User: The target is ribonuclease VapC from Promicromonosporaceae.
Target sequence: MTTDVASYIDSSIALRMILDDPGSKAVRAWWTAARNAGEEIYASKLLQVEMARVLQREKLSLALSMPVLSALWLIDMDDDVIRAASTISTGKHLRSLDAIHLGTATLLAPDGITVVTHDIRMREVADGLGLTVIDPAE
Starting nanobody, numbered sequentially: QVKLEESGGGLVQAGGSLRLSCAASGSTDSILTMGWFRQAPGKEREFVADINLEYGKAYYADSVKGRFTIYRDNYKNTVYLQMNSLKPEDTAVYYCNAYSLWRFEDYWGQGTQVTVSS

Predicted starting complex, target first:
């Protein structure tokens, strides 16, 4: 079966790969299954900053993010991403960082992307945009 | 490659205590968590406890909370499971588990039998 299935993750998933938060075991199981199936996992390059700031706050080594970041297809924040993020229409409050994640995901949607998140606001906005969304921790 | 060796199992009377140990060798730099699962005859393997080797946070199955304590040694290559107030339903083969972050994989020991007699 195909390696063309692709997922897009945000920081709620990436951080659960290294921190012991609620749902981390389910996220790691999902990650293992996705990789064993040959699935490609995408994220914004913004994730590098998000993970680094959390690790610094928790007084943990920045090196802990390396396995996760090295396994991802990281998407640059170019003008198309910024425009997509800037034009998201939602009735919910959406933080700028979350808008960048969703803007990036919408640009990947024609290629069949699934948004994977454990953040309910991210899920609700993604659903409203017509994106396929799952939460491995539910 | 990660290799796990368990020890400390055995036969004990209900209400008694045992301490399991698991030593990791090989590519241990990549290990994020170490812990224990157990499998009773005719049942599925179930989570018991694990500990994060970077910052020492432990997590327990509800059935063992307050009775079992997981902890690591100063070198972070060995974890222990202190099992107090043992019950016959704790009877199982206990398997050491390590999760490798770089490989996104679980590693398993061969298991050690714990038998709690009435």
């Amino acid at each position: 079966m195909t390696t063309d299935v692709a997922s897009y993750i945000d920081s709620s998933i990436a951080l659960r790969m290294i921190l012991d938060d609620p749902g981390s075991k389910a996220v790691r199981a999902w990650w293992t299954a996705a990789r064993n199936a040959g699935e490609e996992i995408y994220a914004s390059k913004l994730l590098q900053v998000e993970m680094a700031r959390v690790l610094q706050r928790e007084k943990l080594s920045l090196a802990l993010s390396m396995p996760v970041l090295s396994a991802l297809w990281l998407i640059d924040m170019d003008d198309d991403v910024i425009r997509a993020a800037s034009t998201i229409s939602t009735g919910k409050h959406l933080r700028s960082l979350d808008a960048i994640h969703l803007g990036t995901a919408t640009l990947l949607a024609p290629d069949g992307i699934t948004v994977v998140t454990h953040d309910i606001r991210m899920r609700e906005v993604a659903d409203g945009l017509g994106l396929t969304v799952i939460d491995p921790a539910e | 490659q990660v290799k796990l060796e368990e020890s400390g199992g055995g036969l004990v009377q209900a209400g008694g205590s045992l301490r399991l140990s698991c030593a990791a060798s090989g590519s241990t730099d990549s290990i994020l968590t170490m812990g224990w699962f157990r499998q009773a005859p005719g049942k599925e393997r179930e989570f018991v406890a694990d500990i994060n080797l970077e910052y020492g946070k432990a997590y327990y199955a509800d059935s063992v909370k307050g009775r079992f304590t997981i902890y690591r040694d100063n070198y972070k290559n060995t974890v222990y499971l202190q099992m107090n107030s043992l019950k016959p339903e704790d009877t199982a083969v206990y398997y050491c588990n390590a999760y490798s972050l770089w490989r996104f994989e679980d590693y398993w020991g061969q298991g050690t039998q714990v038998t709690v007699s009435s």

Model: All structures and changes in binding here are computed, not measured.

User: In the first round, does L32D+Y59W leave the target bound more firmly than the starting sequence does?

Model: No, far less firmly, by prediction. The binder's Leu32 in CDR1 rests on target Ile18, while Tyr59 in CDR2 grazes target Lys25. The variant has no reliable pose. A charge beside greasy Ile18 may be costly, but the replacements are not tested separately.

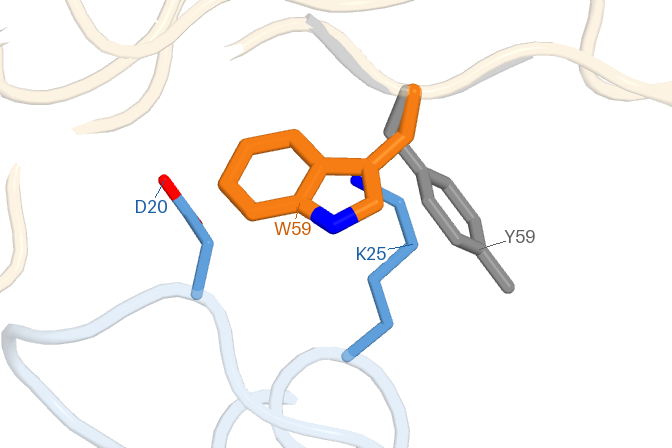
Y59W overlaid on the earlier pose near target Asp20 and Lys25, with the old side chain gray, the new orange and target residues blue. Here and below, any dashes link polar atoms that lie close in one sampled model; some don't hold up in repeat predictions, and the text doesn't count them.

User: Summarise the binding consequence of L32F+Y55I+Y99F.

Model: Reduced predicted binding. In CDR2, Ile55 keeps target Leu60 but loses tyrosine's packing on Leu19 and hydrogen bonds to Asp20, a plausible cost. Phe32 still meets target Ile18, and Phe99 in CDR3 adds target Met17 to Arg28.

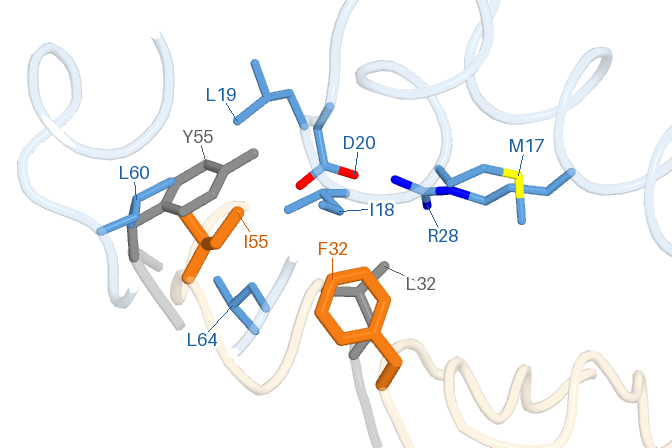
Y55I and L32F near target Ile18, Leu19, Asp20 and Leu60.

User: Is L32F+A58P favourable or unfavourable?

Model: Favourable in the model, so it becomes the parent sequence. Phe32 reaches target Arg28 as well as Ile18, and the binder's Tyr55 gains target Leu64 and a hydrogen bond to Ile18's backbone. Position 58 makes no lasting contact before or after. The larger ring may fill space better, or proline may stiffen CDR2.

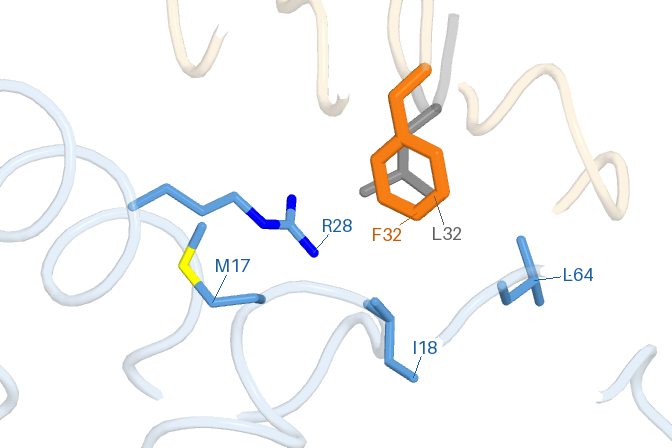
L32F near target Ile18 and Arg28.

User: Does F32L+F104W retain, exceed or fall short of the parent sequence's binding?

Model: It is predicted to fall far short. Phe104 in CDR3 lies against the target's helical residues Met17, Trp31, Arg35 and Ala71, with a backbone hydrogen bond to Thr32. Tryptophan keeps all but Met17, perhaps being too bulky to sit as closely. Leu32 also gives up target Arg28.

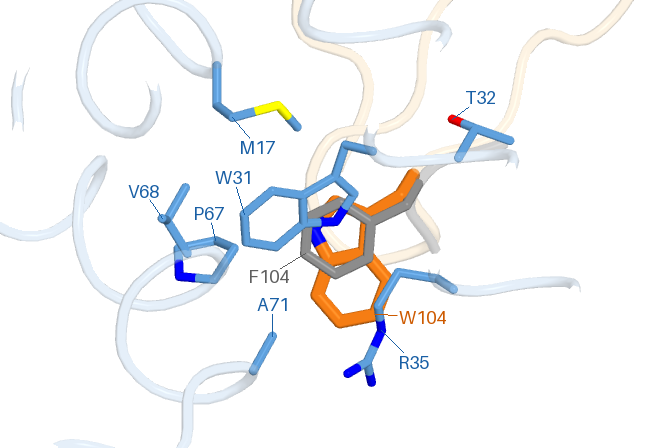
F104W near target Met17, Trp31, Arg35 and Ala71.

User: Is R103Y+F104Q likely to harm binding?

Model: Yes, it is likely very harmful. In CDR3, Arg103 only brushes target Arg35, and Tyr103 finds no stable partner. Gln104 hydrogen-bonds to target Trp31, Arg35 and the Pro67 backbone but loses Ala71. Polar bonds may be poor compensation for a ring in this largely hydrophobic site.

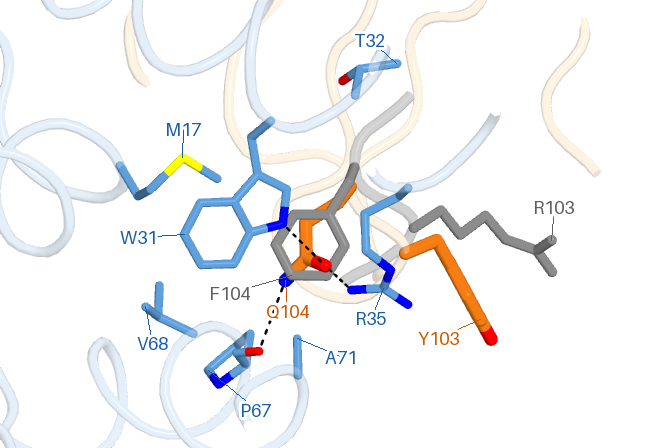
F104Q and R103Y near target Trp31, Arg35 and Pro67.

User: Would Y55F+L101F+F104Y hold the target more firmly?

Model: No, the prediction is much weaker binding, with no dependable pose. Phe55 lacks the hydroxyl of a tyrosine that hydrogen-bonds around target Asp20. Phe101 adds bulk where a CDR3 leucine meets target Met17 and Pro67, and Tyr104 brings a hydroxyl to a greasy site. Any could contribute.

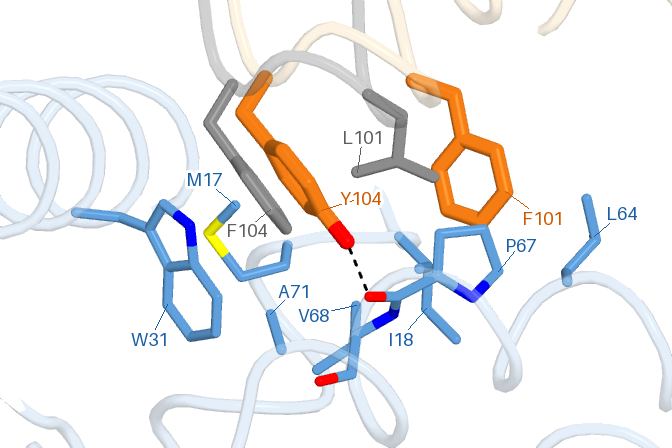
F104Y and L101F near target Met17, Trp31 and Pro67.

User: What does N52S+F104V do to binding?

Model: It sharply reduces predicted binding, leaving the pose uncertain. Asn52 in CDR2 makes only glancing contact with target Asp20, so I suspect valine more: it seems too short to span target Met17, Trp31 and Ala71.

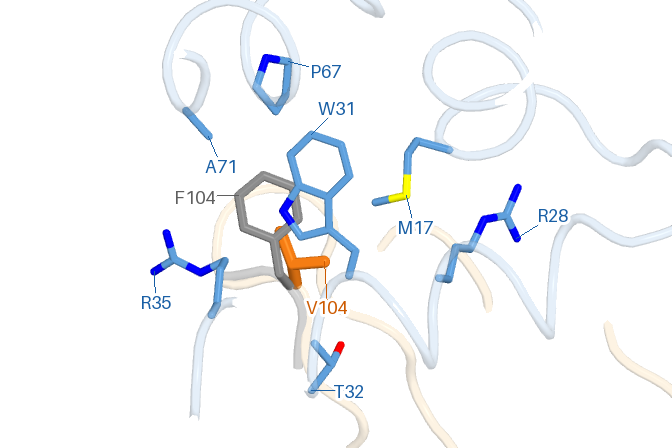
F104V overlaid on the earlier pose near target Met17, Trp31 and Ala71.

User: Is D50N+Y99F+W102V favourable or unfavourable?

Model: Strongly unfavourable in the model, which settles on no convincing pose. In the parent sequence, Asp50 in CDR2 forms a salt bridge with target Lys25, Tyr99 leans on target Arg28, and Trp102 in CDR3 covers target Met66 and Pro67. Losing charge and bulk together may be too much.

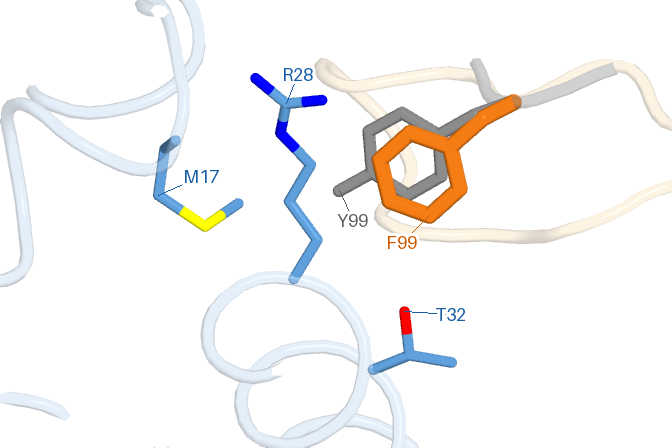
Y99F overlaid on the earlier pose near target Met17 and Arg28.

User: How does D50A+Y55K compare with the parent sequence?

Model: Its predicted binding falls far short, and it cannot be placed reliably. Alanine cannot form the salt bridge to target Lys25, and lysine puts a charge where Tyr55's ring meets target Leu60 and Leu64.

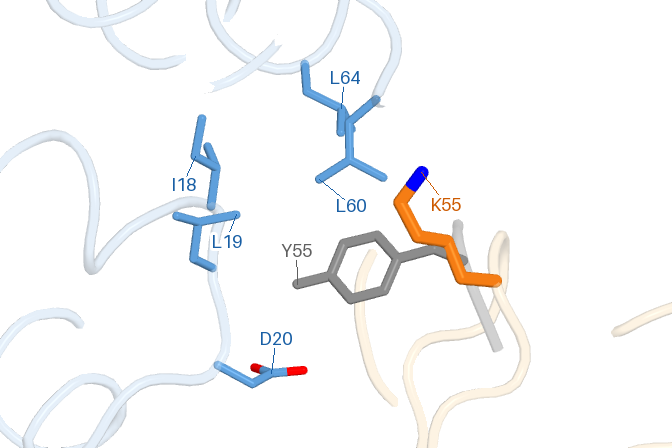
Y55K overlaid on the earlier pose near target Asp20, Leu60 and Leu64.

User: Is F32L+W102L+F104L likely to be harmful?

Model: Yes, likely very harmful. The pose moves, Leu32 loses target Arg28, and Leu102 drops target Met66 and only skims Pro67. Leu104 keeps target Met17 and Trp31 but trades Thr32, Arg35 and Ala71 for Pro67 and Val68. Hydrophobicity alone may not substitute for the rings.

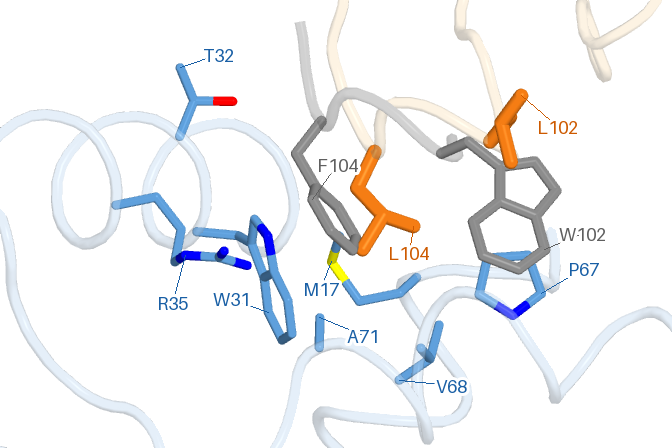
F104L and W102L near target Met17, Trp31, Pro67 and Val68.

User: Does N52M+Y99W+W102L bind more firmly?

Model: Yes, more firmly by prediction, and it becomes the parent sequence. Trp99 keeps target Arg28, packs against Met17 and hydrogen-bonds to its backbone, plausibly through the indole NH. Met52 reaches target Leu60, while Leu102 keeps only Pro67.

The pose shifts too. The binder's Phe32 gains target Leu64, framework Phe37 meets target Lys25, and Asp50 now sits near the like-charged target Asp20. No single replacement can be credited.

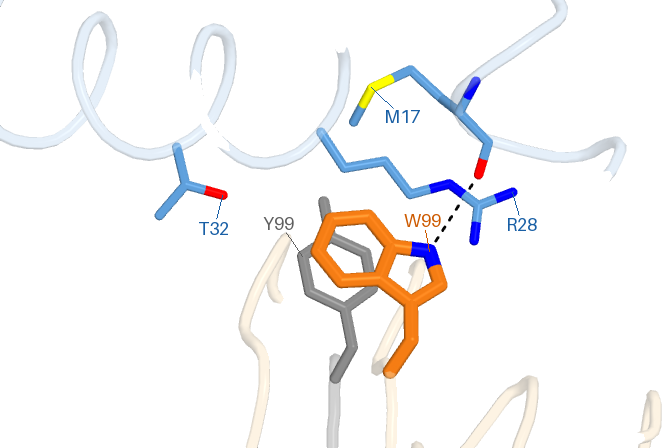
Y99W near target Met17 and Arg28.

User: Summarise the effect of K57W+W99F+F104H.

Model: Greatly reduced predicted binding, without a trustworthy pose. Trp57 in CDR2 cannot keep lysine's salt bridge with target Glu58, Phe99 cannot donate a side-chain hydrogen bond to target Met17, and His104 is smaller and more polar than phenylalanine.

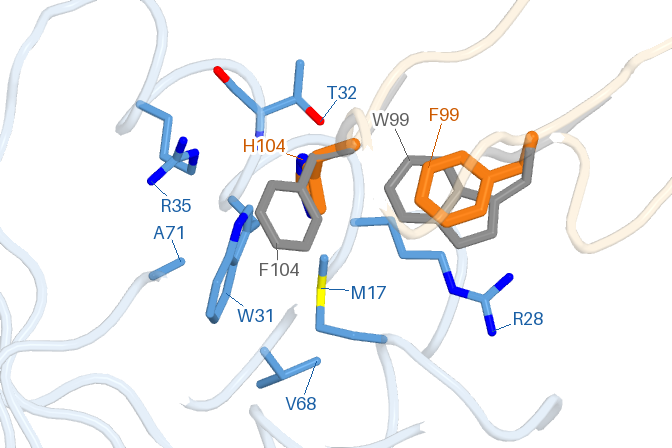
F104H and W99F overlaid on the earlier pose near target Met17, Arg28 and Trp31.

User: Is F32L+Y55S favourable or unfavourable?

Model: Neither; it looks neutral in the model, so the parent sequence stays. Leu32 keeps target Ile18 but loses Leu64. Ser55 only grazes target Leu60, giving up Leu64 and the hydrogen bond to Ser61's backbone. The salt bridge from the binder's Lys57 also goes. Met52 moves onto target Leu19 and Asp20, which may compensate.

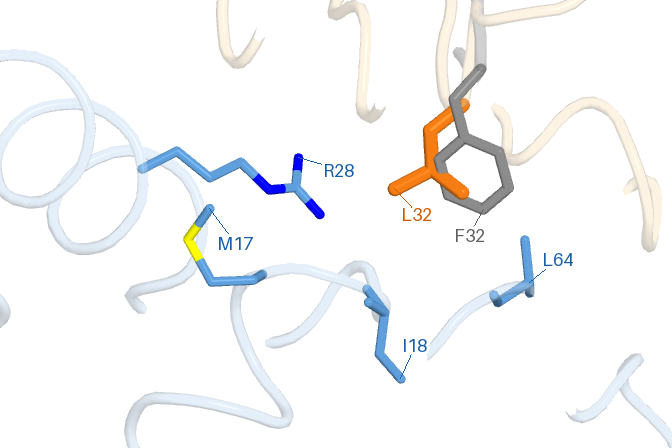
F32L near target Ile18 and Leu64.

User: Does Y59P+D106E retain, exceed or fall short of the parent sequence's binding?

Model: It is expected to fall far short, with no credible pose. Tyr59 now lies against the target's loop at Asp20 and Asp21, while Asp106 in CDR3 has no steady partner. Proline removes that ring and may distort the binder's backbone.

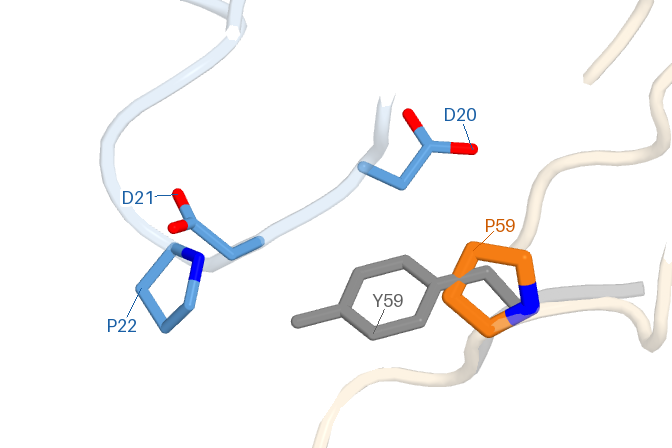
Y59P overlaid on the earlier pose near target Asp20 and Asp21.

User: Is F32L+M52S+Y55N likely to be harmful?

Model: Yes, likely harmful. Leu32 again keeps only target Ile18, Asn55 keeps only target Leu60, and Ser52 loses steady contact. Since F32L+Y55S looks neutral, losing methionine may matter, though position 55 differs too.

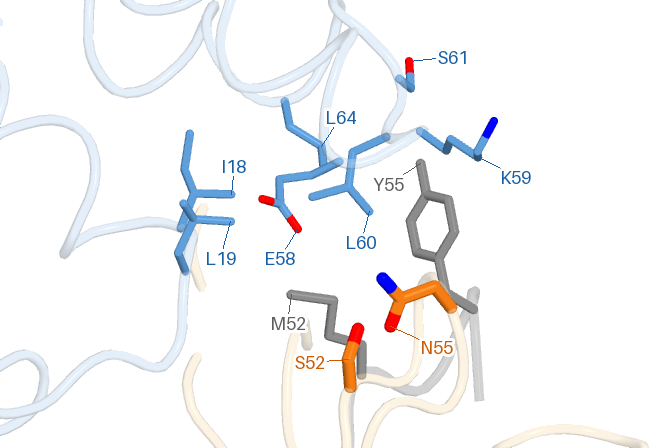
Y55N and M52S near target Leu60, Ser61 and Leu64.

User: Does D50N+Y55V leave the target bound more firmly?

Model: No, far less firmly, as modelled. Asn50 turns a like-charge approach to target Asp20 into a hydrogen bond, while Val55 loses target Ser61 and Leu64 and scarcely reaches Leu60. Ser55 sheds those same contacts in a neutral variant, so the contacts do not explain this drop.

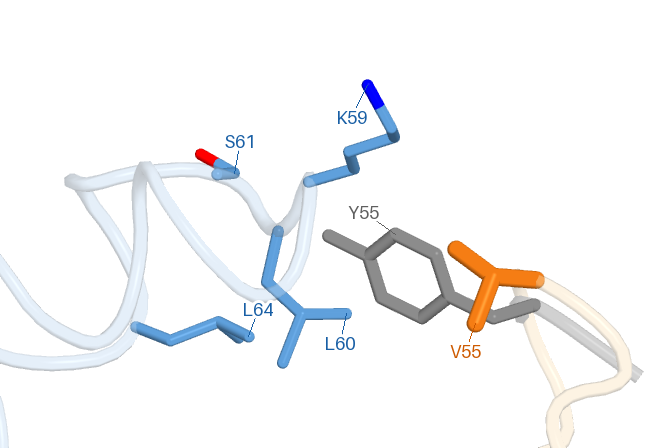
Y55V near target Leu60, Ser61 and Leu64.

User: What is the consequence of Y59L+L101I?

Model: Reduced predicted binding. Leu59 keeps target Asp20 and Asp21. Leu101 touches target Met17, Ile18, Leu64 and Pro67, whereas Ile101 keeps only Pro67, and the binder's Trp99 loses its hydrogen bond to Met17. Branching nearer the backbone may fit this patch poorly.

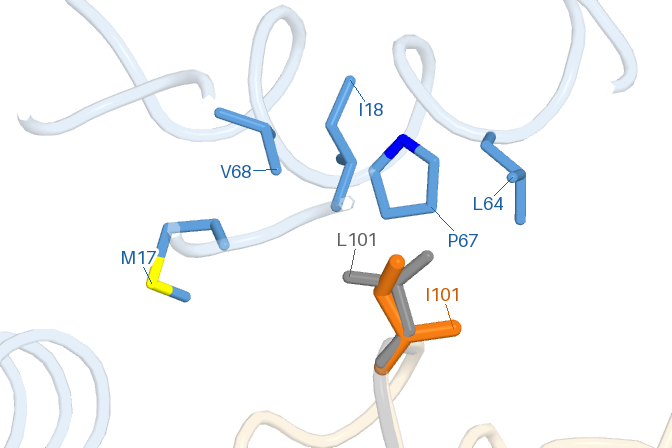
L101I near target Met17, Ile18, Leu64 and Pro67.

User: Which design is best overall, and what does this target want?

Model: The best carries L32F+N52M+A58P+Y99W+W102L. It is predicted to bind far better than the start, with a confidently modelled interface.
Final sequence: QVKLEESGGGLVQAGGSLRLSCAASGSTDSIFTMGWFRQAPGKEREFVADIMLEYGKPYYADSVKGRFTIYRDNYKNTVYLQMNSLKPEDTAVYYCNAWSLLRFEDYWGQGTQVTVSS

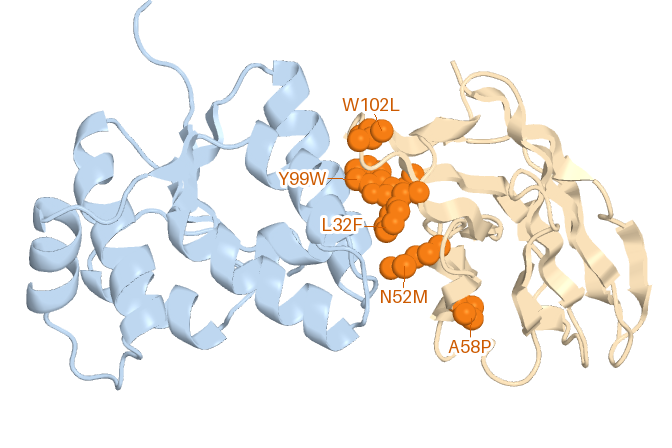
The final complex, with the target pale blue, the binder pale orange and side chains that differ from the start as orange spheres.

The predictions favour hydrophobic CDR3 side chains against the target's helices: Phe104 at Met17, Trp31 and Ala71, Leu101 between Ile18 and Pro67, and Trp99 along Arg28, hydrogen-bonded to Met17's backbone. Leucine suffices at binder position 102.

Elsewhere they favour Phe32 at target Ile18, Met52 near target Leu60, and Tyr59 against target Asp20 and Asp21. Tyr55 and Lys57 add contacts along the target's loop from Glu58 to Ser61, though one variant loses those, with leucine at 32, at no clear predicted cost.

Avoid replacing the binder's Phe104, Leu101, Tyr59 or Asp50, and be wary of charges beside the target's hydrophobic patches. Every variant doing so is predicted to bind worse, although each also carries other replacements.